Target, DUF835 domain-containing protein: MISDIMVTTLLKRGFKFMPFAVQKKNELEAGTAYIVKEEKPYECYKAFLELSSQRSGLIITRIHPHRVKKRFGISSKILWLSTVETKNTIEPTQLSKLAFIISHFVKDNKGSTILLDGLEYLILQNDFETVLKFVYSVADYISLHNAILLLPLSPKILSNAQIKMLERELEPY

Starting antibody Fv, numbered sequentially along each chain: VH: QVQLQQSGAELVRPGTSVKVSCKASGYDFSKGFMEWIKQRPGQGLEWIGVIDPRDGETNYNEKFRVKATLTADKSSSTAYMQLSSLTSDDSAVYFCARSAFKYWGQGTLVTVSA VL: DIVMTQAAPSVPVTPGESVSISCRSSKSLQRFNTLDKLFWFLQRPGQSPQVLIYRAIVRASGVPDRFSGSGSGTAFTLRISRVEAEDVGVYYCMQSVQEPYTFGSGTRLEIK

Folding the sequences together gives this model.
Amino acid sequence: MISDIMVTTLLKRGFKFMPFAVQKKNELEAGTAYIVKEEKPYECYKAFLELSSQRSGLIITRIHPHRVKKRFGISSKILWLSTVETKNTIEPTQLSKLAFIISHFVKDNKGSTILLDGLEYLILQNDFETVLKFVYSVADYISLHNAILLLPLSPKILSNAQIKMLERELEPY
Amino acid sequence: QVQLQQSGAELVRPGTSVKVSCKASGYDFSKGFMEWIKQRPGQGLEWIGVIDPRDGETNYNEKFRVKATLTADKSSSTAYMQLSSLTSDDSAVYFCARSAFKYWGQGTLVTVSA
Amino acid sequence: DIVMTQAAPSVPVTPGESVSISCRSSKSLQRFNTLDKLFWFLQRPGQSPQVLIYRAIVRASGVPDRFSGSGSGTAFTLRISRVEAEDVGVYYCMQSVQEPYTFGSGTRLEIK
């Protein structure tokens, strides 16, 4: 009943086996990219925090890094999706550079967790077909390095057909 | 612990219809696509089609477009495949599958016999 | 429709030895310069198919490392090293790059 990933994560954090408490809907499989349909990415950040307690993590987000650290207590590496030029910023049109950074991270940190928050912004700044290709490429690297991708998406931003195209290649959370 | 439990074997007459069920548990049924696959005894595998349980939208292999009708009932977490105008060529084991074919039902044998 | 060809209907093997099973597609299974959309399944006698390899080269969870996938484009190989009795069954390739998804005809692994 309880997924191996969730039980392993909780046990590695020093928690004793607690059957009822670990029956959360965070039964995530390594090597899998997940689409998380929600209006705001709260479930996604919660899942990331739980997973990153036992593994390396990378967040790509529109939320300013200081606010992410303050709100969630996250110590993981954060890339800020923005046109503001800082050392931890990546511009939303630099999809090839973003793909390279993600692939390098998961290769160097086997079994890591990636949270890619801001798919809607990437689509706005590029187009759906370009971002779809990018997401498929990232999903390949996730599977190759046994990582986990969490990809929050507001279902109101895309057409039903666009969402189904993503869902054919990504696992629903 | 995703599970797909299919209905039992069917022995049916030519020209009739049969409905095979596939009950899902261990995940949110409405959040995954359900695939259907045919296997004749000693033969290879054929993809019949796919259904989105959320809205009932389907896509069929043209070979099965008039033979098979896929439906889903979210309230019971069950997908269905109806085969119509049965002939001996429809005698096969039928599987449901999900999550990029990682989870398969146990198969339902359909035998069409006069 | 994409035609998937497994030229060998059966392959005999001695336990402990290695075997390769081939699969060819009538079109490239690569979309957007990504990993090929090819599956390898094993169907043991009396059982449902189980996925061994997906994306042509990625082993599914719980599959022993003696199974490996290789190839790209239109030609693919499943290699099984140190064959065991439990490996008996029919091996199928399948493409998922476009609908309808299509399977190879299968290759039966038989232990001598």

All structures and binding changes described here were predicted computationally, not observed in experiments.

## Design 1: VL L35I

The VL L35I edit in CDR-L1 was predicted to weaken binding relative to the starting design, which remained the incumbent. Like leucine, isoleucine lay against target D140 and L144 and hydrogen-bonded to D140 through its backbone. The pose shifted, bringing VL R31 against target Y136 and giving VL R55 a hydrogen bond to target S143. These contacts did not account for the decline.

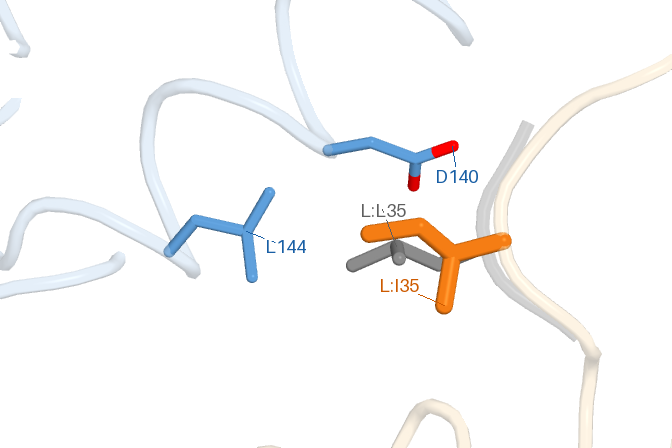
VL L35I with target D140 and L144, the old binder overlaid on the new pose; in close-ups the old side chain is gray, the new one orange and target residues blue. In every panel, a dashed line is a polar contact in that particular model; the description keeps to bonds found in a majority of the models.

## Design 2: VL R31G

With VL R31G, also in CDR-L1, predicted affinity fell sharply. The arginine had only grazed target Y136, yet the glycine variant could not be placed reliably on the target. So light a contact hardly explained the loss; glycine may have loosened a loop that carried several interface residues.

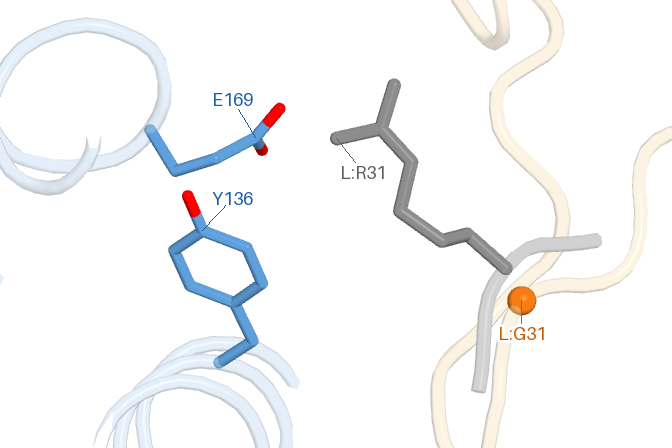
VL R31G with target Y136 and E169.

## Design 3: VL R55W

The design carrying VL R55W in CDR-L2 ranked far lower than the incumbent. The arginine had formed a salt bridge with target D140 and rested against S143, whereas no dependable binding mode emerged for tryptophan. A bulky, neutral ring was probably a poor substitute for a flexible cation beside this acidic residue.

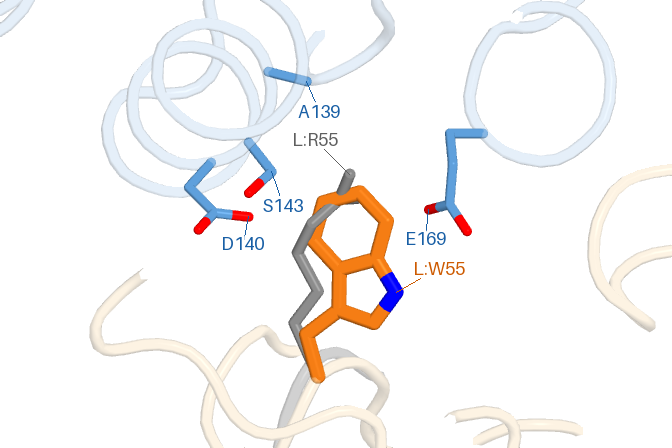
VL R55W overlaid on the earlier pose, with target A139, D140, S143 and E169.

## Design 4: VH D52E

VH D52E in CDR-H2 left predicted affinity essentially unchanged and was not retained. The aspartate had lain against target K164 and formed a salt bridge with it, while sitting near the like-charged target E167. Glutamate lost the K164 contacts and stayed near E167. VH D55 and E57, which also paired with that lysine, may have cushioned the loss.

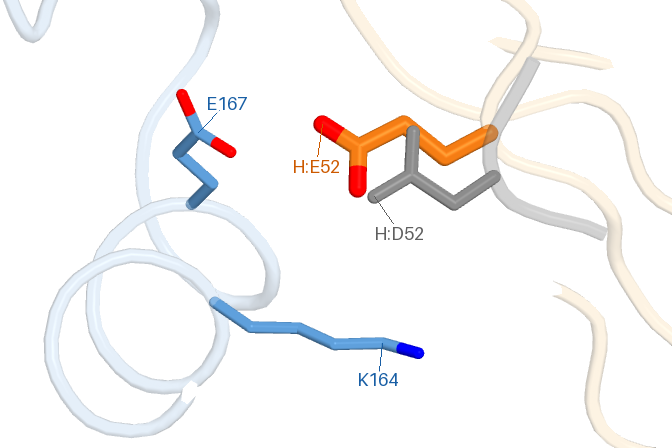
VH D52E with target K164 and E167.

## Design 5: VL V58S

The CDR-L2 edit VL V58S was expected to reduce affinity greatly. Valine had sat against target S143, and the serine variant yielded no trustworthy model of the complex. Nonpolar bulk seemed to matter at this position, although without a reliable structure the cause remained uncertain.

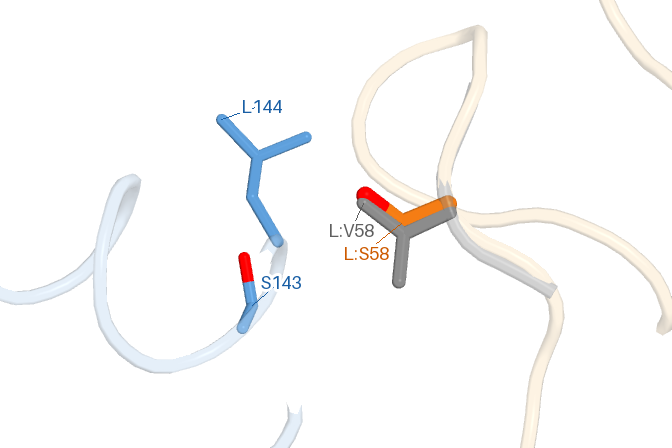
VL V58S overlaid on the earlier pose, with target S143 and L144.

## Design 6: VL I57V

VL I57V, in the same loop, ranked about level with the incumbent and was not adopted. Isoleucine had packed against target L144, which the shorter valine only brushed in a shifted pose. Close packing by the extra methyl group therefore appeared to contribute little.

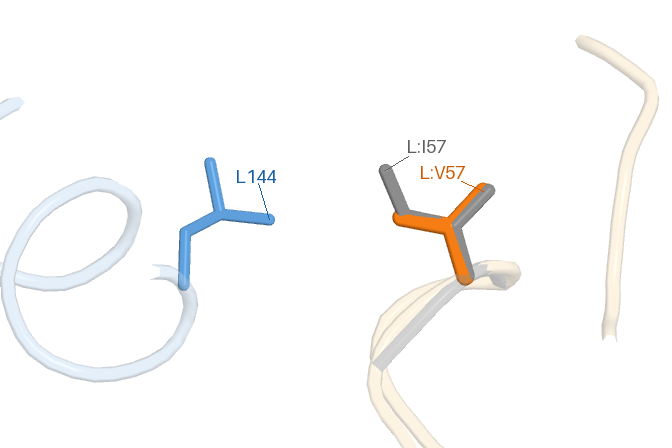
VL I57V with target L144, the old binder overlaid on the new pose.

## Design 7: VL V58L

Predicted affinity fell with VL V58L. Leucine kept the valine's contact with target S143 and also reached L144, but the pose moved, separating VL L35 from target L144 and the framework residue VL Y54 from target S143. The larger side chain may have gained its contact at its neighbors' expense. Together with the serine result, this suggested a preference for a compact nonpolar residue.

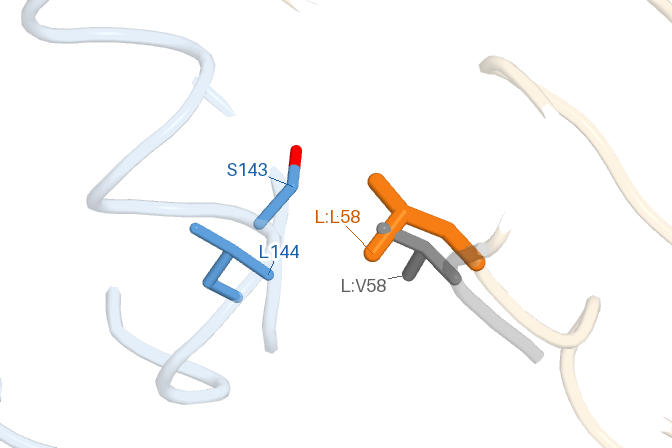
VL V58L with target S143 and L144.

## Design 8: VH R98P

In CDR-H3, VH R98P was predicted to weaken binding. The arginine's salt bridge to target E171 disappeared, and proline made no persistent contact in its place. The pose shifted, and the adjacent VH S99 also lost its hydrogen bond to target E171. Besides removing a complementary charge, proline may have constrained the loop backbone unfavorably.

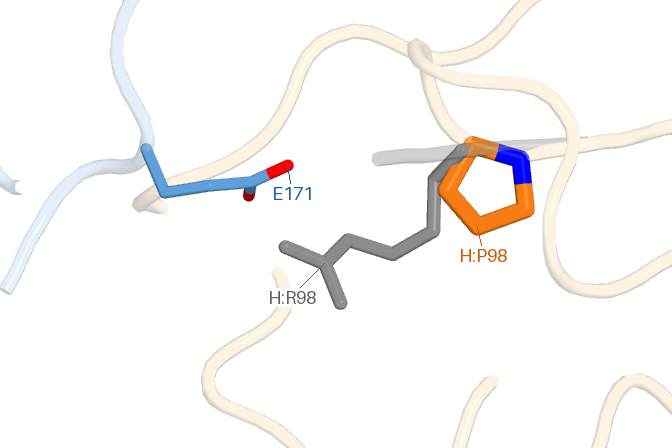
VH R98P with target E171.

## Design 9: VH R54K

VH R54K in CDR-H2 was expected to enhance affinity, and this design became the incumbent. Arginine had formed a salt bridge with target E167 while lying near the positive target K37. Lysine exchanged that bridge for a hydrogen bond to target N160 and lay near both K37 and K164 of the target. The exchange was not obviously favorable, so the contacts left the gain unexplained.

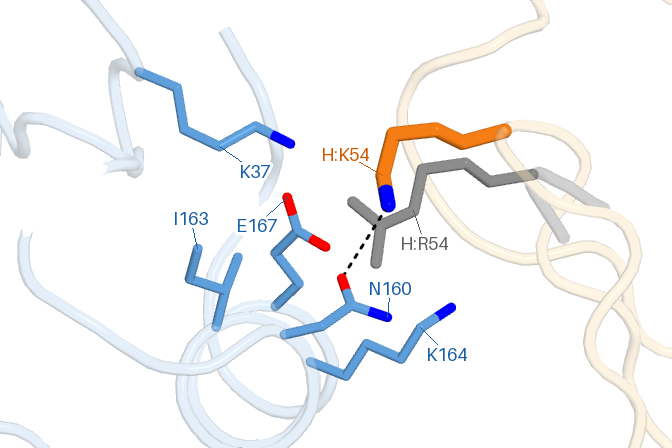
VH R54K with target K37, N160, I163, K164 and E167.

## Design 10: VL R31P

Added to the VH R54K incumbent, VL R31P ranked lower. Neither arginine nor proline touched the target consistently in this background, although the pose changed. Since glycine had also been unfavorable, the position may have acted through the conformation of CDR-L1, which both of these residues, with their unusual backbone preferences, could disturb.

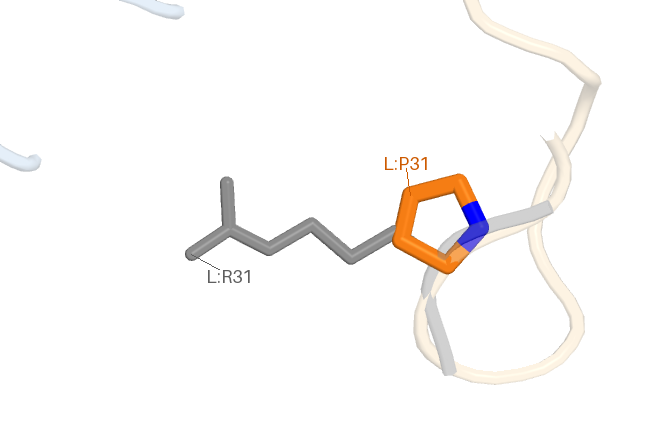
VL R31P, with no target residue near enough to be drawn.

## Design 11: VH D52E with VH K54 present

VH D52E, now in the VH R54K background, lowered predicted affinity. Both aspartate and glutamate formed a salt bridge with target K164 and lay near target E167. The pose shifted and VH K54 moved away from the like-charged target K164, which offered no evident reason for a penalty. An edit that had been neutral in design 4 thus became unfavorable once a nearby residue had changed.

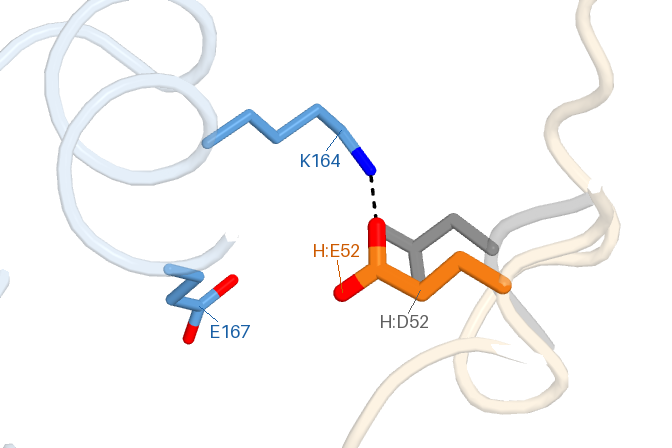
VH D52E in the VH R54K background, with target K164 and E167.

## Design 12: VH K31R

The CDR-H1 edit VH K31R made no appreciable difference to predicted binding, and the incumbent was kept. Arginine preserved the lysine's packing against target P172 and its hydrogen bond to the backbone of Y173. In a shifted pose it also rested on target Y173 but approached the positive target K25. The added packing and the charge repulsion may have offset each other.

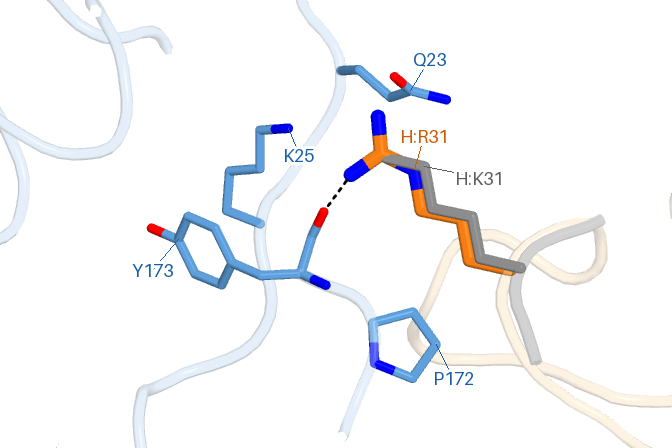
VH K31R with target Q23, K25, P172 and Y173.

## Design 13: VH A100K

Predicted affinity rose with VH A100K in CDR-H3, which was carried forward alongside VH R54K. Alanine had made no lasting contact with the target. Lysine formed a salt bridge with target E171, hydrogen-bonded to the backbones of E167 and L170, and ran along R168 and E169. The pose adjusted, and VH K31 settled against target Y173. Lysine probably suited this site, where a target helix gave way to a loop, because its long chain could deliver a positive charge to backbone carbonyls and a carboxylate beyond alanine's reach.

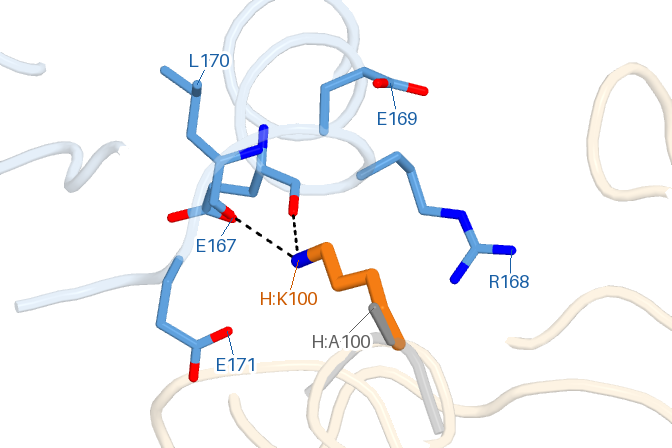
VH A100K with target E167, R168, E169, L170 and E171.

## Design 14: VL K37R

VL K37R in CDR-L1 was predicted to strengthen binding and joined the earlier retained edits in the new incumbent. Lysine had paired with target E169 alone, whereas arginine bridged both D140 and E169 and lay against Y136. Nearby, VL R31 gained packing and a hydrogen bond with target Y136, and VL F32 reached target L132. Packing was lost between VH K31 and target P172 and between VL R55 and target S143. The broad guanidinium group, able to span neighboring carboxylates beside an aromatic ring, plausibly outweighed those losses.

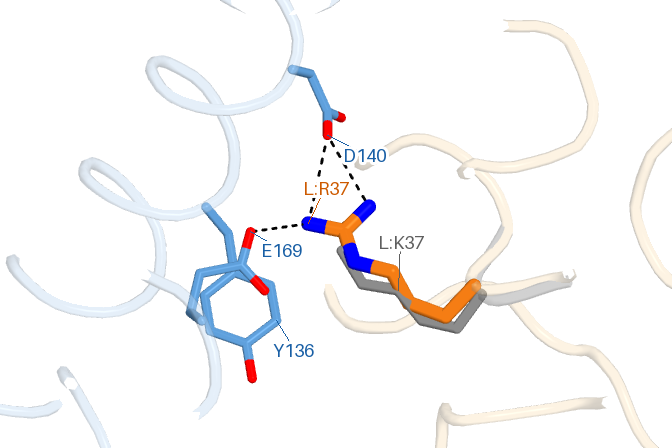
VL K37R with target Y136, D140 and E169.

## Design 15: VH E57D

With VH E57D in CDR-H2, predicted affinity held roughly steady, and the edit was set aside. The shorter aspartate still touched target K164 but no longer formed the glutamate's salt bridge with it, and VL V58 lost contact with target L144. As in design 4, an individual bridge to K164 seemed dispensable, perhaps because other acidic CDR-H2 residues remained.

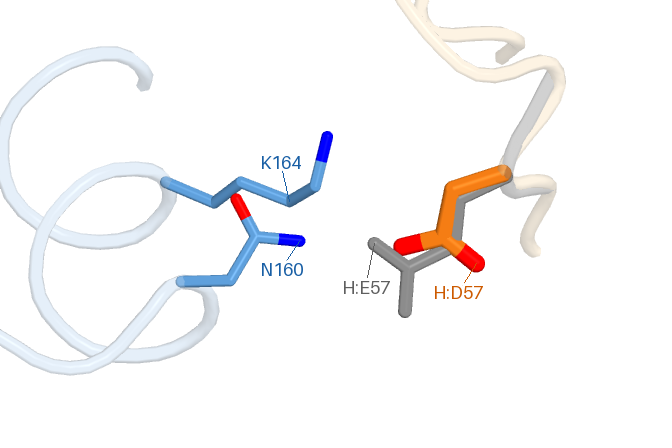
VH E57D with target N160 and K164.

## Design 16: VL R55Y

The VL R55Y design ranked lower than the incumbent. In this background the arginine had bridged target D140 and E169 and rested on A139; tyrosine offered only a hydrogen bond to E169. VH K100 lost its packing against target R168 and its hydrogen bonds to the E167 and L170 backbones, bonding instead to the E169 backbone. Renewed contacts of VH K31 with target P172 and VH R98 with target E171 evidently did not compensate. As with tryptophan, the likely cause was a neutral aromatic residue where the acidic surface favored a cation.

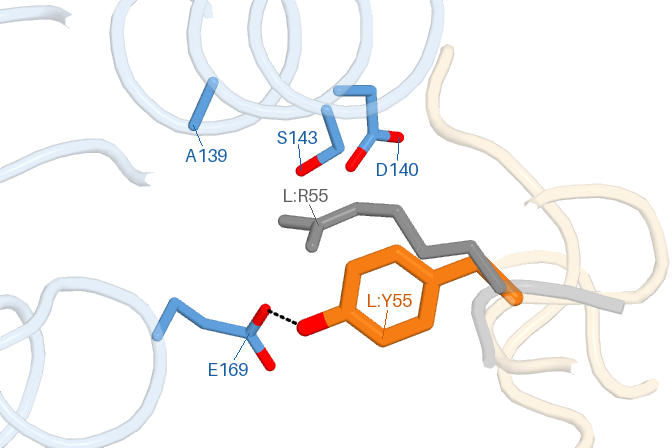
VL R55Y with target A139, D140, S143 and E169.

## Final design and target preferences

The best design was design 14, VH R54K/VH A100K/VL K37R. It ranked far higher than the starting design, and its interface was modelled with confidence.

Final sequence: VH: QVQLQQSGAELVRPGTSVKVSCKASGYDFSKGFMEWIKQRPGQGLEWIGVIDPKDGETNYNEKFRVKATLTADKSSSTAYMQLSSLTSDDSAVYFCARSKFKYWGQGTLVTVSA VL: DIVMTQAAPSVPVTPGESVSISCRSSKSLQRFNTLDRLFWFLQRPGQSPQVLIYRAIVRASGVPDRFSGSGSGTAFTLRISRVEAEDVGVYYCMQSVQEPYTFGSGTRLEIK

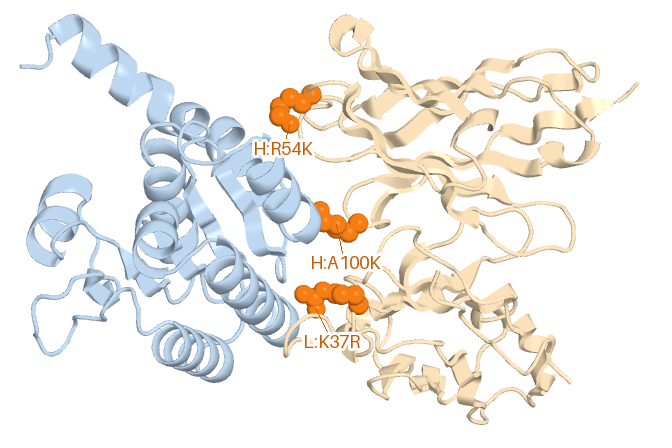
The whole final complex, with the target pale blue, the binder pale orange and the side chains of VH R54K/VH A100K/VL K37R as orange spheres.

The predictions chiefly favored long, positive side chains facing target D140, E169 and E171. Arginines at VL 37 and VL 55 each engaged target D140 and E169, while lysine at VH 100 reached target E171 and the adjoining backbone. Lysine was also preferred to arginine at VH 54, for no clear structural reason.

The target's basic residues were met by acidic partners: K164 by VH D52, D55 and E57, and R168 by VH E35 and VL E99. VH K102 and Y103 engaged target E29. Aromatic packing came from VH F33 against target K164, E167 and R168, VL Y101 against R168, and VL F32 against L132, K133 and Y136. Of these binder positions only VH 52 and VH 57 were edited, so the roles of the others rested on the modelled structure alone.

Around target S143 and L144, the predictions favored nonpolar residues of particular shape, namely leucine at VL 35 and valine at VL 58, while VL 57 accepted isoleucine or valine. They disfavored tryptophan or tyrosine at VL 55, glycine or proline at VL 31, proline at VH 98, isoleucine at VL 35, serine or leucine at VL 58 and, once VH K54 was present, glutamate at VH 52.